Client: How does an antibody cover an exposed hydrophobic patch bordered by arginines and an aspartate? That is the problem posed by this site on a Sphingobium sulfurtransferase of the TusA family.

Target: MTPRKSAEASPLTVDTRGMRCPWPVLRAARAMRESDHVVLLADDPIALKDVPDMARARGWQCNLAQDEVTATFTLKK

Starting Fv: VH: EVKLQESGGGLVQPGGSLKLSCATSGFTDDLDLFYWVRQTPEKRLEWVAYIILLIGRIYYPDTVKGRFTISRDNAKNTLYLQMSRLKSEDTAMYYCARYNVLEDGHYWGQGTTVTVSS VL: DIVLTQSPSSLSASLGDTITITCHASQNVINMLSWYQQKPGNIPKLLIYKASNLQTGVPSRFSGSGSGTGFTLTISSLQPEDIATYYCQQSYNSNVTFGGGTKLEIK

Here is the predicted structure of the unmutated complex.
């Protein structure tokens, strides 16, 4: 684990709950063009596959936290 | 400016095959959605293929699933619709359409006619 | 599939009139509803996207409203070039669907 060096910039939060494929992953990808740190909220089950697949293809970090309804993806360049 | 140009339509007998092309004259962006839409002689509009370029995910309605296949050639900026086992109900004007998320841009080509008749 | 029901199916109006066309979705599509115009002999042209956003180059006498399941296209100050069939289209999910169309004629 590398030590933390400085405070991270505030994330850009994108709420896509209520949306369905393809909108959560496209909204996340659009946000990543404007920010190095995006938090995506989604409740479409397909996002659980699409968002990590996108992040892997782009070399981005993707952390997932979820409850029964909402998935929260943290995406970092 | 992005332009879409369909080609490959024609007259074909039932049970036959055709391959439609959709060439773009502008940039393709992985935030693009591409789809094929057809307009029947009764003027109804129906989508027949849908691709999310960002992740390569493809969808078809049940009416064409297993008979139509979308594909792409990135080097040529071209999408294809391979149509097989054609039926008279497939007779339509076929459009290639694009949505770009960055600009909220919606683009349609001029269409190519497919006629399935004996 | 999400069924879109347009009303009326046809409409005759006078130049200068204001008319409305409705589109009812069989389930909630949020604001993911577009309106297209197809003039005789032409390809469909986008007028309104995301329920109420006017596409670039479309006259401001066109407007859209609604959310969820009920949507309206309004055309004010009807012009001769507005003779067309109008379609709604939902893009809520990847199973895109269209309304049956509304044919507008001008007396």
């Amino acid at each position: 684990m590398t030590p933390r060096k400085s405070a991270e910039a505030s994330p850009l939060t994108v709420d896509t709950r209520g949306m369905r494929c393809p909108w959560p992953v496209l909204r996340a990808a659009r946000a990543m063009r404007e920010s190095d740190h995006v938090v995506l909220l989604a409740d479409d089950p397909i996002a659980l596959k699409d968002v990590p697949d996108m992040a892997r293809a782009r070399g981005w970090q993707c952390n997932l936290a979820q409850d029964e309804v909402t998935a929260t993806f943290t995406l970092k360049k | 400016e992005v332009k879409l140009q369909e080609s490959g339509g024609g007259l074909v007998q039932p049970g036959g095959s055709l391959k439609l092309s959709c060439a773009t004259s502008g940039f393709t962006d992985d935030l693009d959605l591409f789809y094929w839409v057809r307009q029947t002689p009764e003027k109804r509009l129906e989508w027949v293929a849908y691709i999310i370029l960002l992740i390569g995910r493809i969808y078809y309605p049940d009416t064409v699933k297993g008979r139509f296949t979308i594909s792409r050639d990135n080097a040529k900026n071209t999408l294809y619709l391979q149509m097989s086992r054609l039926k008279s109900e497939d007779t339509a004007m076929y459009y290639c359409a694009r949505y770009n998320v960055l600009e909220d841009g919606h683009y349609w080509g001029q269409g190519t006619t497919v006629t399935v008749s004996s | 599939d999400i069924v879109l029901t347009q009303s009326p199916s046809s409409l005759s109006a006078s130049l200068g009139d204001t008319i409305t066309i409705t589109c009812h979705a069989s389930q909630n599509v949020i604001n993911m509803l577009s309106w297209y115009q197809q003039k005789p002999g032409n390809i469909p042209k986008l007028l309104i996207y995301k329920a109420s956003n006017l596409q670039t180059g479309v006259p401001s006498r066109f407007s859209g409203s609604g959310s969820g399941t009920g949507f309206t296209l309004t055309i004010s100050s009807l012009q001769p070039e507005d003779i067309a069939t109008y379609y709604c289209q939902q893009s809520y999910n990847s199973n895109v669907t269209f309304g049956g169309g509304t044919k507008l004629e001008i007396k």

Consultant: All structures and binding outcomes here are computer predictions, not measurements. Antibody residues carry HC or LC, for heavy or light chain, and unprefixed residues are the target's. Numbering is sequential along each chain. The patch comprises Pro22, Trp23, Val25, Leu26, Ala29 and Met54, with Arg30, Arg33, Arg58 and Asp50 around it.

Client: Briefly, HC Leu33Ala/Tyr59Ala/Tyr99Lys and binding?

Consultant: The prediction is that it suffers. HC Leu33 rests against Pro22, Trp23 and Leu26, HC Tyr59 against Cys21, and HC Tyr99 against Trp23. None of the replacements keeps a stable contact, so lost hydrophobic coverage is the likely cause.

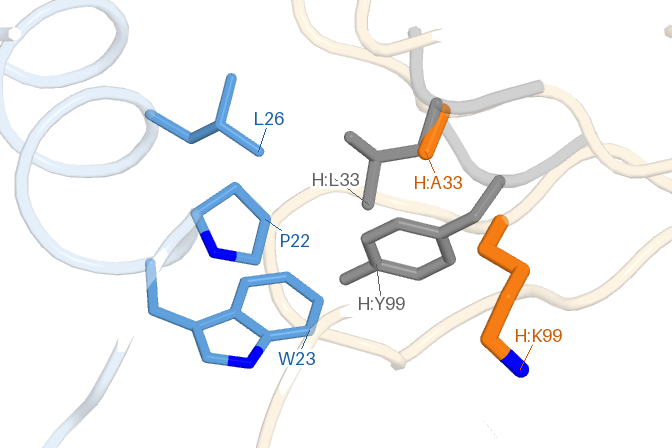
HC Leu33Ala/Tyr99Lys is shown near Pro22, Trp23 and Leu26, with old side chains gray, new ones orange and target residues blue. Each close-up shows one of several predicted models, with close polar atoms joined by dashes; the description keeps to bonds found in a majority of the models.

Client: After HC Leu31Ile/Leu33Tyr/Arg57Tyr, does binding go down?

Consultant: Yes, predicted binding drops sharply. HC Tyr57 hydrogen-bonds to Lys49 and Asp50 but cannot replace the arginine's salt bridge to Asp50. HC Ile31 keeps only Ala29, losing Arg30 and Arg33, while HC Tyr33 keeps only Leu26.

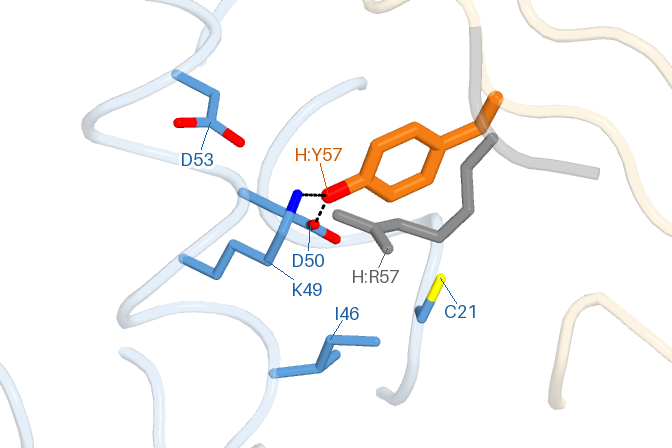
HC Arg57Tyr is shown beside Lys49, Asp50 and Asp53.

Client: In what direction, if any, does HC Asp30Val/HC Leu54Ala/LC Met32Phe move binding?

Consultant: Steeply downward, as modelled. HC Leu54, in CDR-H2, nestles among Val25, Leu26, Ala29 and Met54, a space alanine seems too short to fill. HC Val30 also forfeits salt bridges to Arg33 and Arg58, and LC Phe32 loses the methionine's contact with Trp23.

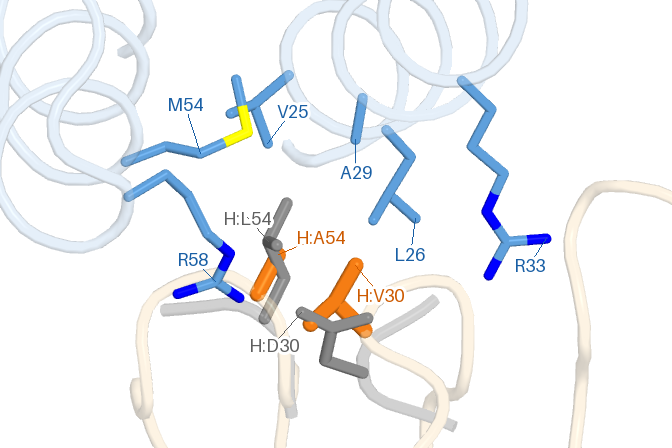
HC Leu54Ala/Asp30Val is shown with Val25, Leu26, Arg33, Met54 and Arg58.

Client: Is binding lower or higher after HC Leu102Glu/LC Ile30Leu/LC Ser91Ile?

Consultant: Higher, by prediction. In CDR-H3, HC Leu102 merely leans on Arg30 and Arg33, whereas glutamate forms salt bridges with both. LC Ile91 keeps the backbone hydrogen bond to Trp23 and adds packing against it, and LC Leu30 reaches Met19. Any of these could contribute, and all three enter the parent sequence.

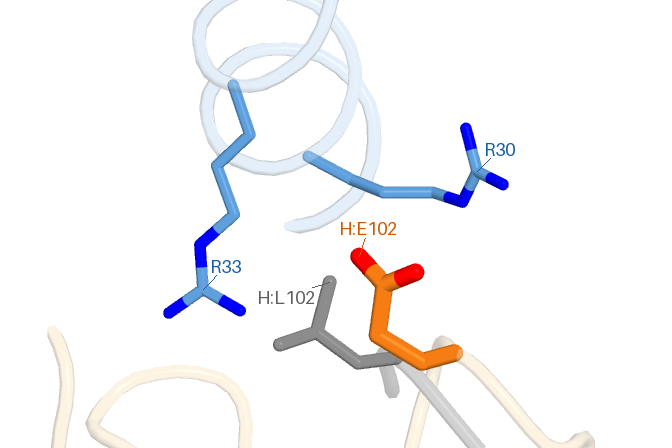
HC Leu102Glu is shown with Arg30 and Arg33.

Client: Is HC Asp30Pro/LC Ile91Lys/LC Asn93Leu neutral for binding?

Consultant: No, it is predicted to be detrimental. HC Pro30 has no charge to pair with Arg33 and Arg58, and LC Lys91 only grazes Trp23. LC Leu93 meets Arg20, but HC Leu33 comes away from the hydrophobic patch.

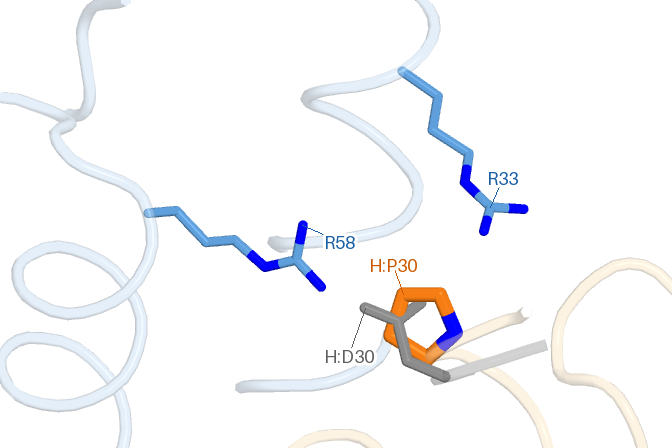
HC Asp30Pro is shown with Arg33 and Arg58.

Client: What does HC Leu31Met/Ile55Asn/Arg57Leu do to binding?

Consultant: It greatly impairs modelled binding. HC Ile55 lies against Val25, Asp50 and Met54, a largely nonpolar spot that asparagine hardly engages. HC Leu57 touches Asp50 without a salt bridge. HC Met31 keeps the leucine's partners, making the other two substitutions likelier causes.

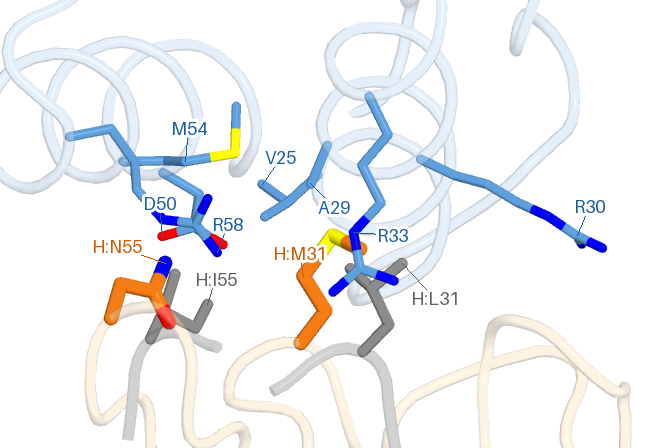
HC Leu31Met/Ile55Asn is shown among Val25, Ala29, Arg30, Arg33, Asp50 and Met54.

Client: Does binding fall with HC Leu54Tyr/HC Arg57Ile/LC Lys50His?

Consultant: Yes, the computed fall is large. HC Tyr54 leaves the leucine's hydrophobic partners for Arg58 and Trp60, perhaps because its ring does not fit, and HC Ile57 loses the charge pairing with Asp50. LC His50 removes a positive charge near Arg27, but any benefit is outweighed.

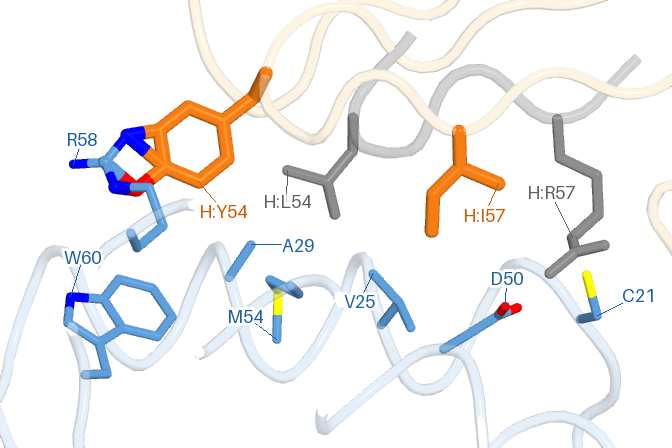
HC Leu54Tyr/Arg57Ile is shown with Val25, Asp50, Met54, Arg58 and Trp60.

Client: Which way, if at all, does HC Ile52Val/Leu54Met/Glu102Ser shift binding?

Consultant: Downward, in the prediction. HC Met54 retains the leucine's partners, and HC Val52 adds Leu26 to its Pro22 contact. The cost appears to be polar: HC Ser102 gives up the bridges to Arg30 and Arg33, and LC Ser94 loses its backbone hydrogen bond with Cys21.

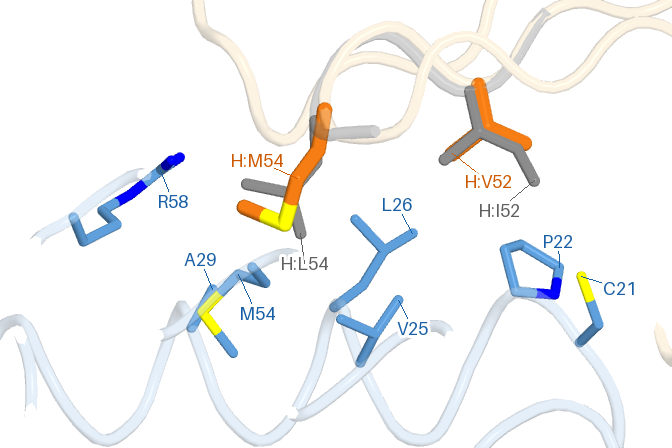
HC Leu54Met/Ile52Val is shown with Pro22, Val25, Leu26, Ala29 and Met54.

Client: Is binding weaker or stronger with HC Leu31Phe/HC Tyr99Leu/LC Tyr92Ser?

Consultant: Much weaker than for the parent sequence, as computed. HC Leu99 loses Trp23, and LC Ser92 gives up the tyrosine's packing with Arg20 and hydrogen bonds to Gly18 and Trp23. HC Phe31 also loses Arg30. Removing both tyrosine rings probably leaves the Trp23 region poorly covered.

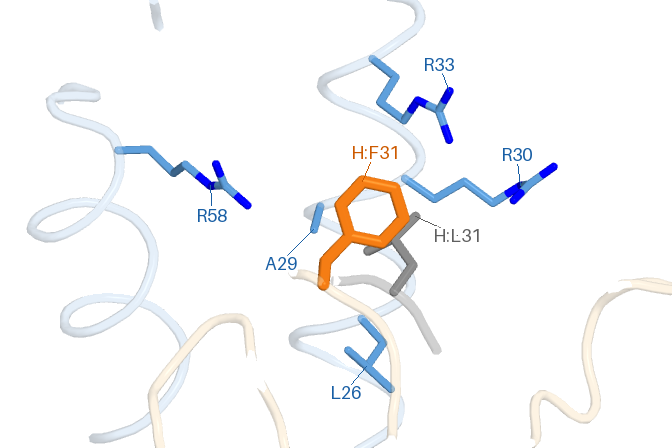
HC Leu31Phe is shown with Ala29, Arg30 and Arg33.

Client: Is HC Ile55Met/HC Glu102Trp/LC Ser94Arg a neutral change?

Consultant: No, it is expected to weaken binding. HC Trp102 lies against Arg30 and Arg33 without the glutamate's salt bridges, and HC Asp30 loses its bridge to Arg33, suggesting that bulk here is no substitute for negative charge. HC Met55 no longer meets Met54. LC Arg94 preserves the bond to Cys21, which uses only backbone atoms.

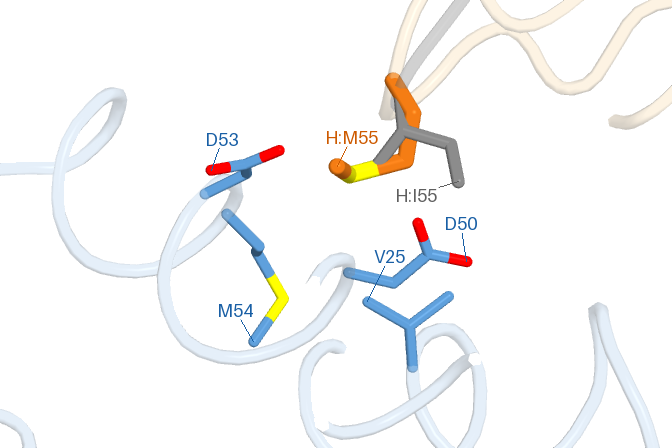
HC Ile55Met is shown with Val25, Asp50, Asp53 and Met54.

Client: Briefly, HC Asp30Glu/HC Arg57Lys/LC Tyr92Phe and binding?

Consultant: Predicted binding improves, and this candidate becomes the parent sequence. HC Lys57 keeps the Asp50 bridge and adds packing there, while HC Leu54 gains a backbone hydrogen bond to Arg58. Yet HC Glu30 bridges only Arg58, and LC Phe92 loses the bond to Gly18, so the contacts do not fully explain the gain.

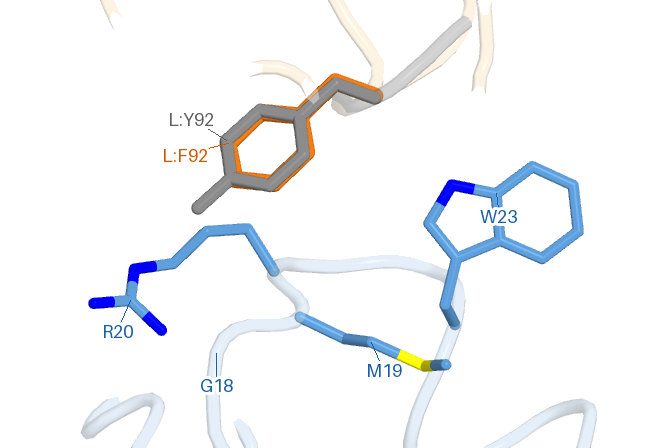
LC Tyr92Phe is shown with Gly18, Arg20 and Trp23.

Client: Does binding decline after HC Tyr50Arg/LC Phe92Asp/LC Asn93Asp?

Consultant: Yes, it is predicted to decline. LC Asp92 gains a salt bridge to Arg20 but loses ring packing there and the backbone bond to Trp23. LC Asp93 contacts Arg20, and HC Arg50 stays peripheral. Apparently not every arginine is best met with an acid.

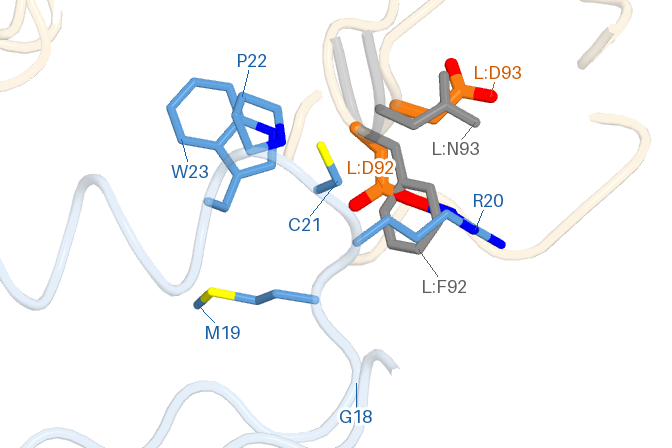
LC Phe92Asp/Asn93Asp is shown with Arg20, Cys21 and Trp23.

Client: In what direction, if any, does HC Leu31Met/Leu33Pro/Ile55Leu move binding?

Consultant: Far downward, in the model. HC Pro33 loses Pro22 and Trp23, HC Met31 moves from the arginines to Val25, Ala29 and Met54, and HC Leu55 trades Asp50 for Asp53. HC Leu54 leaves Val25 and Leu26, suggesting that the whole antibody shifts.

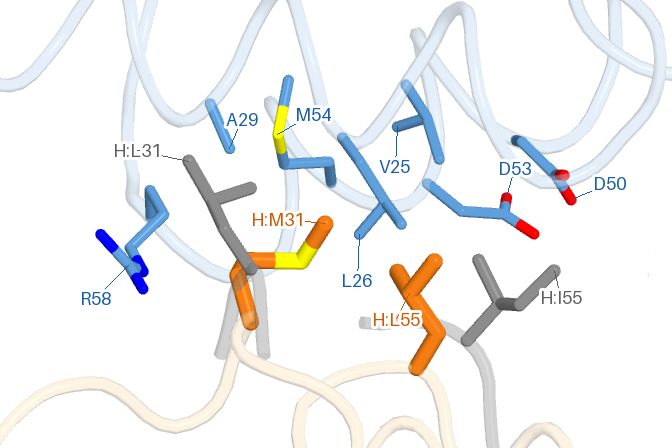
HC Leu31Met/Ile55Leu is shown near Val25, Ala29, Asp53 and Met54, with the old binder overlaid on the new pose.

Client: Is binding lower or higher after HC Tyr50Trp/HC Ile55Pro/LC Ile91Leu?

Consultant: Much lower, by prediction. HC Trp50 gains Pro22, but HC Pro55 loses Val25 and Asp50, and neighbouring HC Leu54 loses Val25 and Leu26, possibly because proline reshapes CDR-H2. LC Leu91 keeps its backbone bond to Trp23 without the packing.

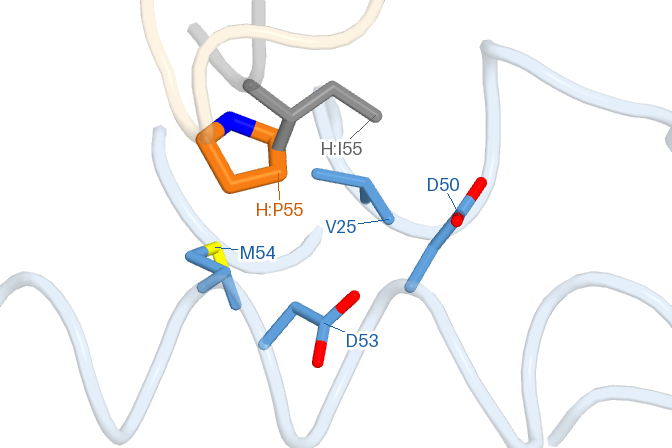
HC Ile55Pro is shown with Val25, Asp50, Asp53 and Met54.

Client: Is HC Asp29Asn/HC Tyr50Val/LC Phe92His neutral for binding?

Consultant: No, it is detrimental, as modelled. HC Asn29 touches Arg33 without the former salt bridge, and HC Glu102 loses its bridge to Arg30. LC His92 bonds to Gly18 but no longer to Trp23, while HC Val50 makes no lasting contact. Poorer charge pairing plausibly contributes.

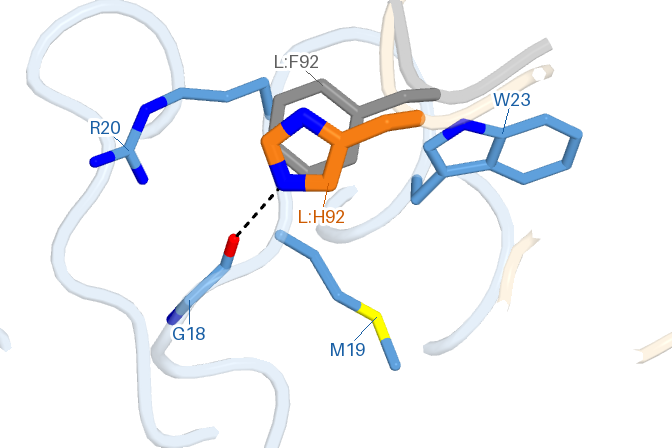
LC Phe92His is shown with Gly18, Arg20 and Trp23.

Client: What does HC Leu54Trp/HC Val101Met/LC Phe92Tyr do to binding?

Consultant: It severely impairs computed binding. HC Trp54 reaches Trp60 but abandons Val25 and Leu26, again suggesting that a ring fits poorly. That may outweigh the firmer contact of HC Met101 with Trp23, Leu26 and Arg30, and the restored bond from LC Tyr92 to Gly18.

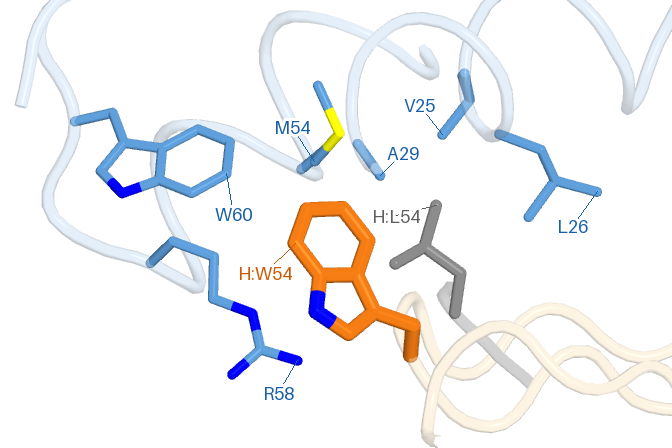
HC Leu54Trp is shown with Val25, Leu26, Met54, Arg58 and Trp60.

Client: Which candidate is best overall?

Consultant: The predictions favor HC Asp30Glu/Arg57Lys/Leu102Glu combined with LC Ile30Leu/Ser91Ile/Tyr92Phe, whose interface is modelled with confidence.

Final Fv: VH: EVKLQESGGGLVQPGGSLKLSCATSGFTDELDLFYWVRQTPEKRLEWVAYIILLIGKIYYPDTVKGRFTISRDNAKNTLYLQMSRLKSEDTAMYYCARYNVEEDGHYWGQGTTVTVSS VL: DIVLTQSPSSLSASLGDTITITCHASQNVLNMLSWYQQKPGNIPKLLIYKASNLQTGVPSRFSGSGSGTGFTLTISSLQPEDIATYYCQQIFNSNVTFGGGTKLEIK

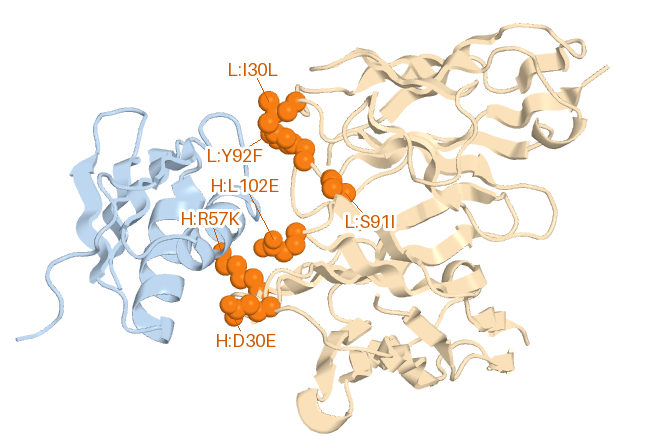
The final complex is shown with the target pale blue, the binder pale orange and side chains that differ from the start as orange spheres.

Client: What does this target want from a binder?

Consultant: The substitutions come in groups, so individual preferences are inferences. The predictions favor a snug aliphatic centre, with HC Leu33, HC Leu54 and HC Ile55 covering the patch and HC Leu31 at its edge. HC Tyr99, LC Met32 and LC Ile91 surround Trp23, LC Phe92 lies against Arg20, and the LC Ser94 backbone bonds to Cys21.

Around the rim, they favor acids at HC 29, HC 30 and HC 102 facing Arg30, Arg33 and Arg58, and a positive charge at HC 57 facing Asp50. They disfavor alanine or aromatic rings at HC 54, proline at HC 30, HC 33 or HC 55, uncovering Trp23, and trading those rim salt bridges for uncharged contacts.